Interviewer: The target is a nucleoside 2-deoxyribosyltransferase domain-containing protein from Mollisiaceae: MSEPHSKFKLIRAPQPYPTTQPIVFLSGTIHYSSATDWRGHVSSSLSHLPITVLNPHRADWDSSWKEDIKFQPFKDQVNWELAGMEAADMLAVYFGTNTEAPITLMELGLAAREKGKKCVVACVDGYKKKGNVQVVCERYAIEVVSNEEELGKAVLVKLKELGVEGA

The starting nanobody, numbered sequentially along its chain, is: QVQLQESGGGLVQPGGSLRLSCAASGFTISDLNMRWYRQAPGEEREFVAFISGIGGITNYADSVKGRFTISRDNGKNTLYLQMNSLKPEDTAVYFCVANLKRSPASWGQGTQVTVSS

Backbone model:
């Protein structure tokens, strides 16, 4: 049984997080399945490394919350995500089949323009705006892969570029 | 060509202060996440301080929190580490690091800080 690296940290919103080691932010489509989830897959594939993974998905999200800047719990979540993306050394971005993912598109746009932000995008066949994502990623030299397994592997390569031990 | 050059190290007595500089050439630092690390002889490299490129986020190792301050001067394209209340345990070679989008992280060559009575 392999255990997570002793310095590996998986931090879910809205928890505070360290910046003492390289940070990977998980941006993308939410899939409700207790059996699988791309964020869980990617996090698990990285757990042998001394890194911090930021997962904005939280089980305690209240679906009745108003998505309005005047509603503080929503604003706090968005600010947590923005700060996490800013602190991150890398974004792992996932676009799922038959999803719109408007927030993920916005997050990709913010990251694509940052010169200090590594980024890897999984754009699954059947994502509604796949062509646009591909063109944007080509323009900004962002690697595009086809699924969560390839995403995890591509993130490992980028972590090696950051000097992460064991990557 | 991308280079980081640390300076400002030296010999100082316990309780003293030093200001380290990390000057960048061949790229601008204003939008880059940057860190200071240190390494004493025979030890592993240790995180000291972090500053984000955007958002103004800073963070510190517990051992230096309250004594060290990381900052950036975009006009001089230089990262700083202000070190106050120095202790013998702070003796190390100090390195700055920049995270770059398309290449391996850029490291400086280091500057020696020695805290001794």
């Amino acid at each position: 049984m392999s255990e997570p690296h002793s310095k590996f940290k998986l931090i879910r919103a809205p928890q505070p997080y360290p910046t003492t080691q390289p940070i990977v932010f998980l941006s993308g489509t939410i899939h409700y399945s207790s059996a699988t989830d791309w964020r869980g897959h990617v996090s698990s594939s990285l757990s042998h490394l001394p890194i911090t993974v930021l997962n904005p998905h939280r089980a305690d999200w209240d679906s009745s919350w108003k998505e309005d800047i005047k509603f503080q719990p929503f604003k706090d979540q968005v600010n947590w995500e923005l700060a996490g993306m800013e602190a991150a050394d890398m974004l792992a971005v996932y676009f799922g089949t038959n999803t719109e993912a408007p927030i993920t598109l916005m997050e990709l746009g913010l990251a694509a323009r940052e010169k200090g932000k590594k980024c890897v995008v999984a754009c699954v066949d059947g994502y509604k705006k796949k062509g646009n994502v591909q063109v944007v990623c080509e323009r900004y030299a962002i690697e595009v892969v086809s699924n969560e397994e390839e995403l995890g592997k591509a993130v490992l390569v980028k972590l090696k570029e950051l000097g992460v031990e064991g990557a | 060509q991308v280079q980081l050059q640390e300076s400002g190290g030296g010999l100082v007595q316990p309780g003293g202060s030093l200001r380290l500089s990390c000057a960048a050439s061949g790229f601008t630092i204003s939008d880059l996440n940057m860190r200071w690390y240190r390494q004493a002889p025979g030890e592993e490299r240790e995180f000291v301080a972090f500053i984000s490129g955007i958002g103004g986020i800073t963070n510190y190792a517990d051992s230096v929190k309250g004594r060290f301050t990381i900052s950036r001067d975009n006009g001089k394209n230089t990262l700083y580490l202000q070190m106050n209340s120095l202790k013998p345990e702070d003796t190390a070679v100090y390195f700055c690091v920049a995270n770059l989008k398309r290449s391996p992280a850029s490291w400086g060559q280091g500057t020696q800080v020695t805290v001794s009575s």

Designer: Every structure and binding effect here is a computed, presumably reasonable guess rather than a measurement.

Interviewer: The first round is L100F in CDR3, where the leucine's backbone hydrogen-bonds to target K118. Is binding better afterward, or not?

Designer: Not better; it's predicted to be worse. No reliable binding pose emerges. The ring may be too bulky for this part of the loop.

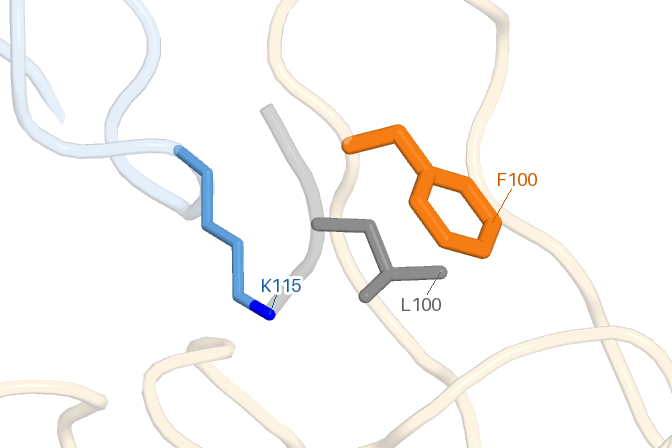
L100F near target K115, with the old side chain gray, the new one orange and target residues blue. Throughout, dashed lines are the polar contacts of just the one model drawn; a bond that most other predictions lack is treated as absent in the text.

Interviewer: In CDR1, L32 rests against target K115. Does L32G bring stronger binding than the working design, our best so far?

Designer: No, predicted binding is about the same, so leucine stays. Glycine only grazes target G116, but binder D31 gains a backbone hydrogen bond to that residue, perhaps offsetting the lost packing.

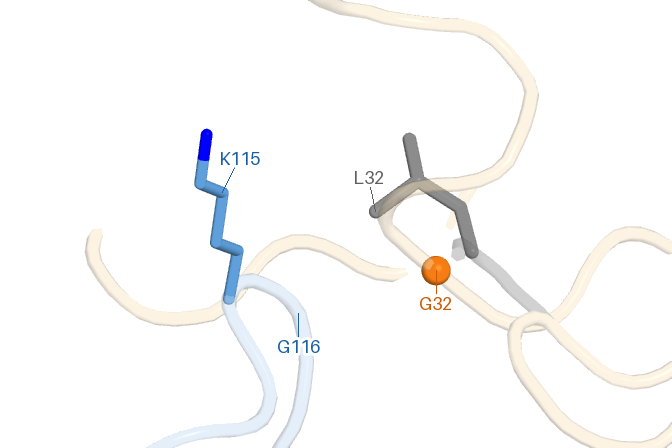
L32G beside target K115 and G116.

Interviewer: I57 in CDR2 lies against target A83 and A87, on a helix. Should I57L be considered a downgrade?

Designer: No, it's modelled as a lateral move and isn't kept. Leucine just brushes target T19 and A87, which suggests that isoleucine's snug fit contributes little.

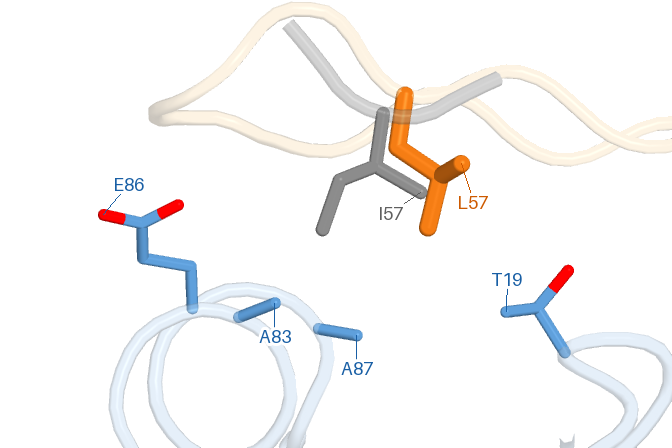
I57L with target T19, A83, E86 and A87.

Interviewer: Binder R35 forms a salt bridge with target D89 and hydrogen-bonds to the backbone of target T19, while binder I54 contacts target E86 and E114. Is R35S with I54V deleterious?

Designer: Yes, severely so in the prediction, which finds no dependable pose. Serine lacks arginine's reach and charge, a plausible cause, though this round can't separate the substitutions.

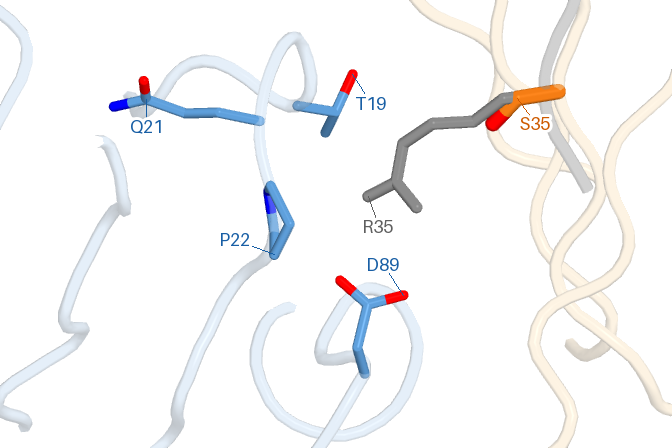
R35S laid onto the earlier design's pose, with target T19, Q21, P22 and D89.

Interviewer: Binder D31 leans on target K115, and the backbone of binder S103 hydrogen-bonds to target K118. Is binding better after D31S and S103I together?

Designer: It's predicted to be far worse, and the nanobody's placement becomes uncertain. Removing a negative charge near lysine could hurt, as could forcing a branched side chain into CDR3.

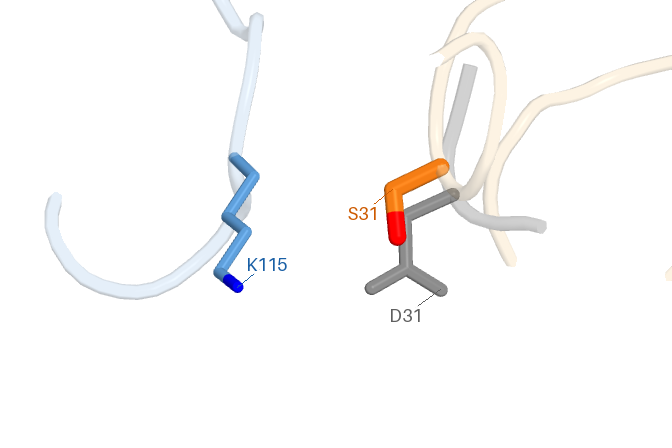
D31S beside target K115.

Interviewer: Does R35Y alone, replacing the arginine that holds target D89 and T19, strengthen binding?

Designer: No, computed binding weakens sharply, with no trustworthy pose. Tyrosine is large and can donate a hydrogen bond, but it can't form a salt bridge, so the positive charge probably matters.

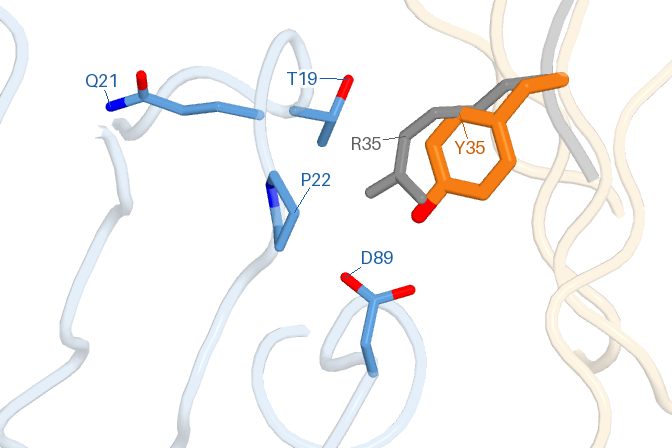
R35Y laid onto the earlier design's pose, with target T19, Q21, P22 and D89.

Interviewer: Binder N33 hydrogen-bonds to the target backbone at A87 and A88, and binder G55 skims target E86. Is N33T with G55A a downgrade?

Designer: Yes, a large predicted downgrade, leaving no clear pose. Threonine may not reach that backbone, or alanine may strain the CDR2 turn; either could be responsible.

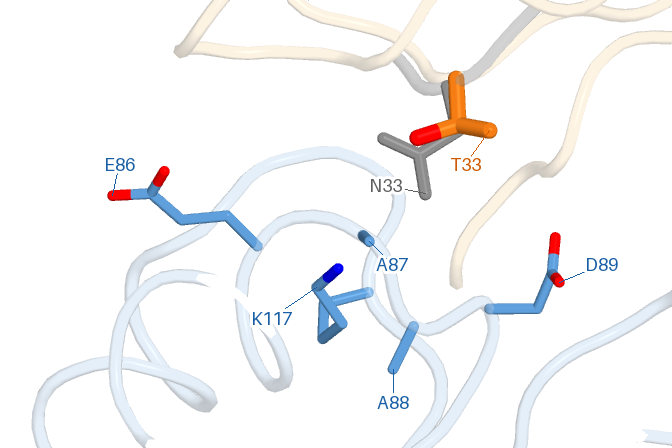
N33T among target E86, A87, A88, D89 and K117.

Interviewer: Back to binder L32, against target K115. Is L32Y deleterious?

Designer: Yes, it's expected to weaken binding, and the pose is unresolved. Since glycine is tolerated here, excess bulk seems likelier than lost leucine packing. The working design is still the starting sequence.

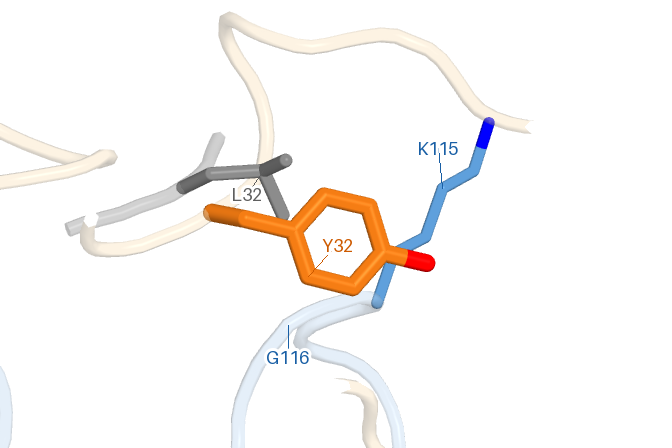
L32Y beside target K115 and G116.

Interviewer: Now L32H comes with I57R, changing the residues that touch target K115 and the target's A83 and A87. Is binding better, or not?

Designer: Better, yes, by prediction, and both enter the working design. H32 settles against target G116, and binder D31 gains a backbone hydrogen bond there. R57 keeps contact with target A83 and adds a salt bridge to target E86, although binder R35 loses its bond to target T19. The new charge pair is an attractive explanation, but neither substitution is tested alone.

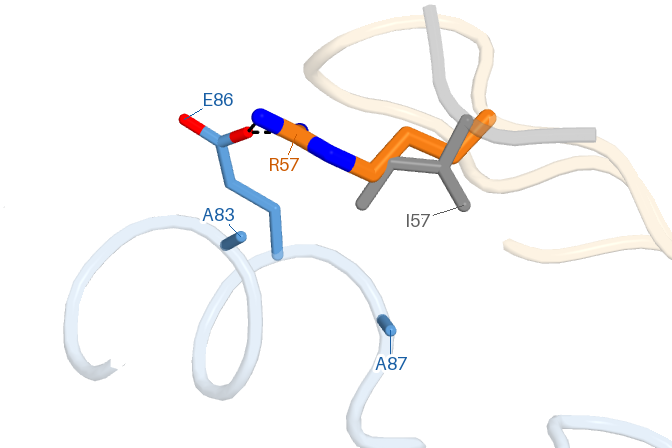
I57R with target A83, E86 and A87.

Interviewer: P104 in CDR3 makes only glancing contact with target E161. Does P104H give stronger binding?

Designer: No, modelled binding is much weaker, without a convincing pose. So light a contact doesn't explain that; proline's rigid ring may be holding the loop in shape.

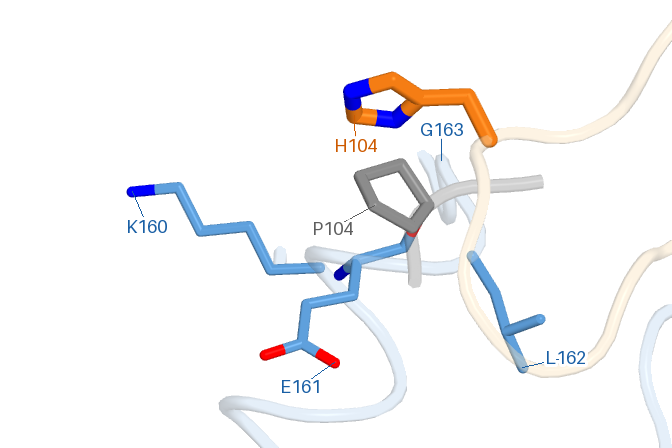
P104H near target K160, E161, L162 and G163.

Interviewer: Binder L100 still bonds to target K118 through its backbone. Should we count L100Q as a downgrade?

Designer: No, it's a predicted upgrade, and we keep it. The backbone bond persists, and binder P104 now sits against target E161. A flexible polar side chain may suit this charged neighborhood better than leucine or phenylalanine.

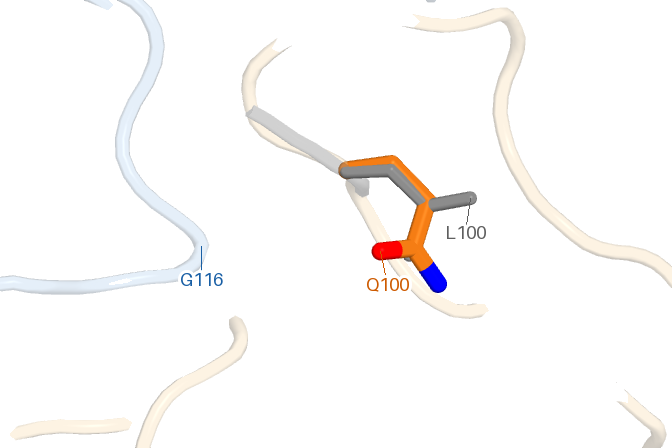
L100Q near target G116.

Interviewer: Binder D31 touches target K115 and shares a backbone hydrogen bond with target G116. Is D31E deleterious?

Designer: No, it's computed to be advantageous and is carried forward. Glutamate keeps those contacts and adds a hydrogen bond to the backbone of target K115, probably thanks to its extra methylene. Binder K101 also trades a bond to the target backbone at Y140 for bonds at E114 and K117.

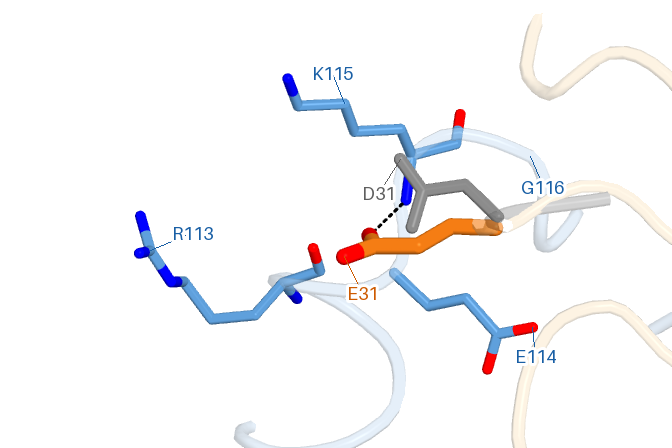
D31E with target R113, E114, K115 and G116.

Interviewer: N99 in CDR3 hydrogen-bonds to the backbone of target D89 and contacts target L162. Is binding better after N99Y?

Designer: No, it's predicted to be worse, so asparagine stays. Tyrosine lies against target P22 instead. Binder R35 and Y37 gain bonds to the target backbone from T19 to Q21, while binder E31 and K101 lose bonds to the target's E114–K117 stretch. The ring seems to shift the nanobody at that loop's expense.

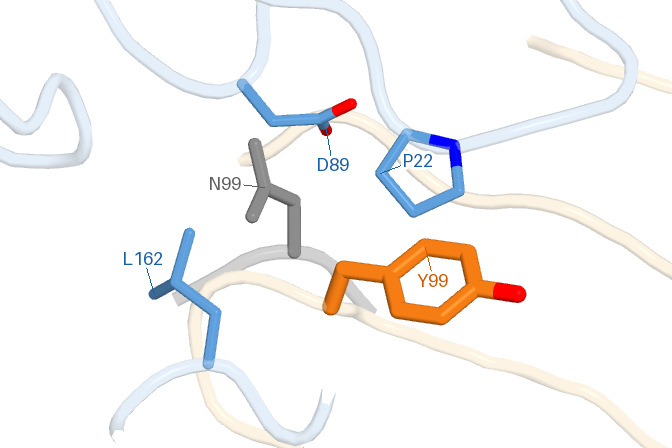
N99Y with target P22, D89 and L162, the old binder laid onto the new pose.

Interviewer: Binder E31 rests on target K115 and bonds to the target backbone there and at G116. Does E31Y bring stronger binding?

Designer: No, predicted binding weakens greatly. Tyrosine preserves the packing and the backbone bond to target G116, but loses the side-chain bond to target K115. That loss, along with the missing negative charge beside a lysine-rich loop, probably accounts for it.

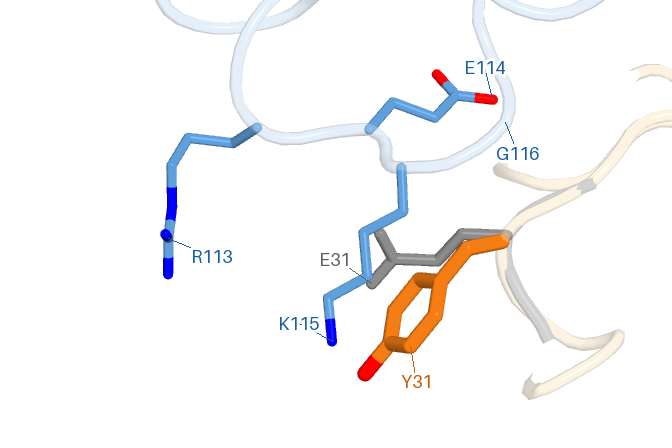
E31Y with target R113, E114, K115 and G116.

Interviewer: I54 in CDR2 sits against target E86 and E114. Is I54V by itself a downgrade?

Designer: No, essentially a lateral move in the prediction, and isoleucine stays. Valine touches the same residues, so the extra carbon looks dispensable. That points to R35S as the trouble in the earlier pair, though the working design has changed since.

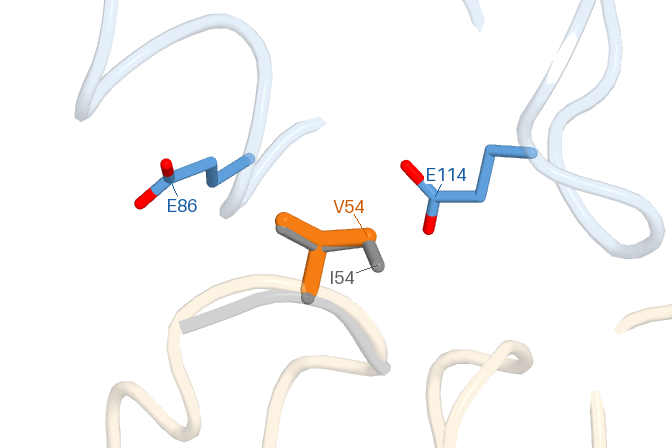
I54V beside target E86 and E114.

Interviewer: F50 in CDR2 covers target T19 and A87, and binder S103 has its backbone bond to target K118. Is F50N with S103G deleterious?

Designer: Yes, strongly deleterious as modelled, so the pair is dropped. N50 hardly reaches target T19 and leaves A87, while G103 bonds through its backbone to target K118 and E161. Losing the aromatic packing looks like the greater cost.

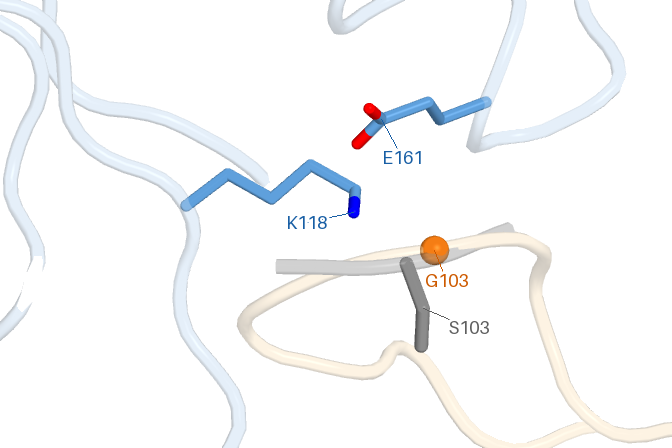
S103G with target K118 and E161.

Interviewer: And S103G alone, at that serine bonded to target K118: is binding better, or not?

Designer: Better, yes, in the prediction, and it joins the working design. Glycine again adds the backbone bond to target E161, perhaps because it allows a conformation that serine resists. Binder K101 gives up contacts with target E114 and K115. This result implicates F50N in the previous round.

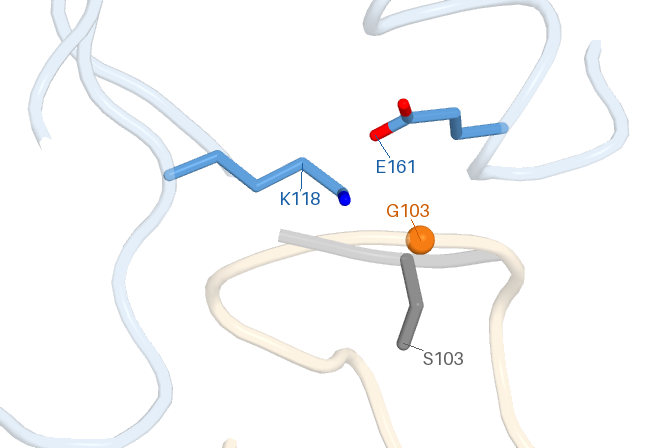
S103G with target K118 and E161.

Interviewer: Which design comes out best overall?

Designer: The one carrying D31E, L32H, I57R, L100Q and S103G. It has a confidently modelled interface and is predicted to bind far better than the start: QVQLQESGGGLVQPGGSLRLSCAASGFTISEHNMRWYRQAPGEEREFVAFISGIGGRTNYADSVKGRFTISRDNGKNTLYLQMNSLKPEDTAVYFCVANQKRGPASWGQGTQVTVSS

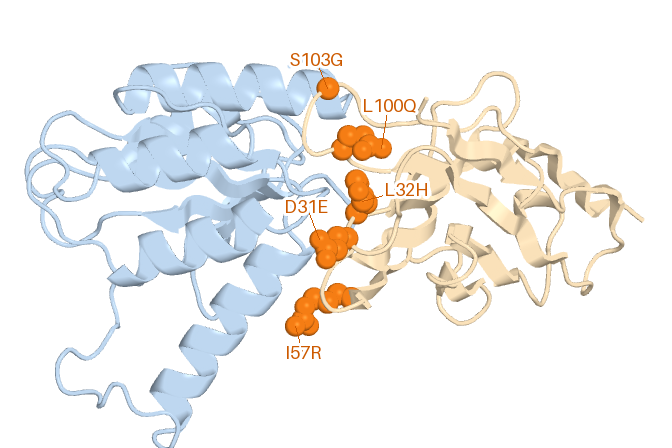
The final complex, with the target pale blue, the binder pale orange and side chains that differ from the start as orange spheres.

Interviewer: What does this target want from a binder?

Designer: The predictions favor hydrogen bonds to its backbone, supported by complementary charges. Glutamate at binder position 31 reaches the backbone of target K115, with binder H32 and K101 against neighboring G116. Arginines at 35 and 57 pair with target D89 and E86, although the benefit of R57 is seen only alongside H32. Binder N33 bonds to the target backbone at A87 and A88, F50 supplies aromatic packing, and position 54 accepts isoleucine or valine.

In CDR3, they favor compact asparagine at 99, polar glutamine at 100, glycine at 103 and proline at 104, apparently letting the loop's backbone meet target K118 and E161. They disfavor tyrosine at 31, 32, 35 or 99, phenylalanine at 100, histidine at 104 and, by inference from paired substitutions, small polar replacements for R35 or F50.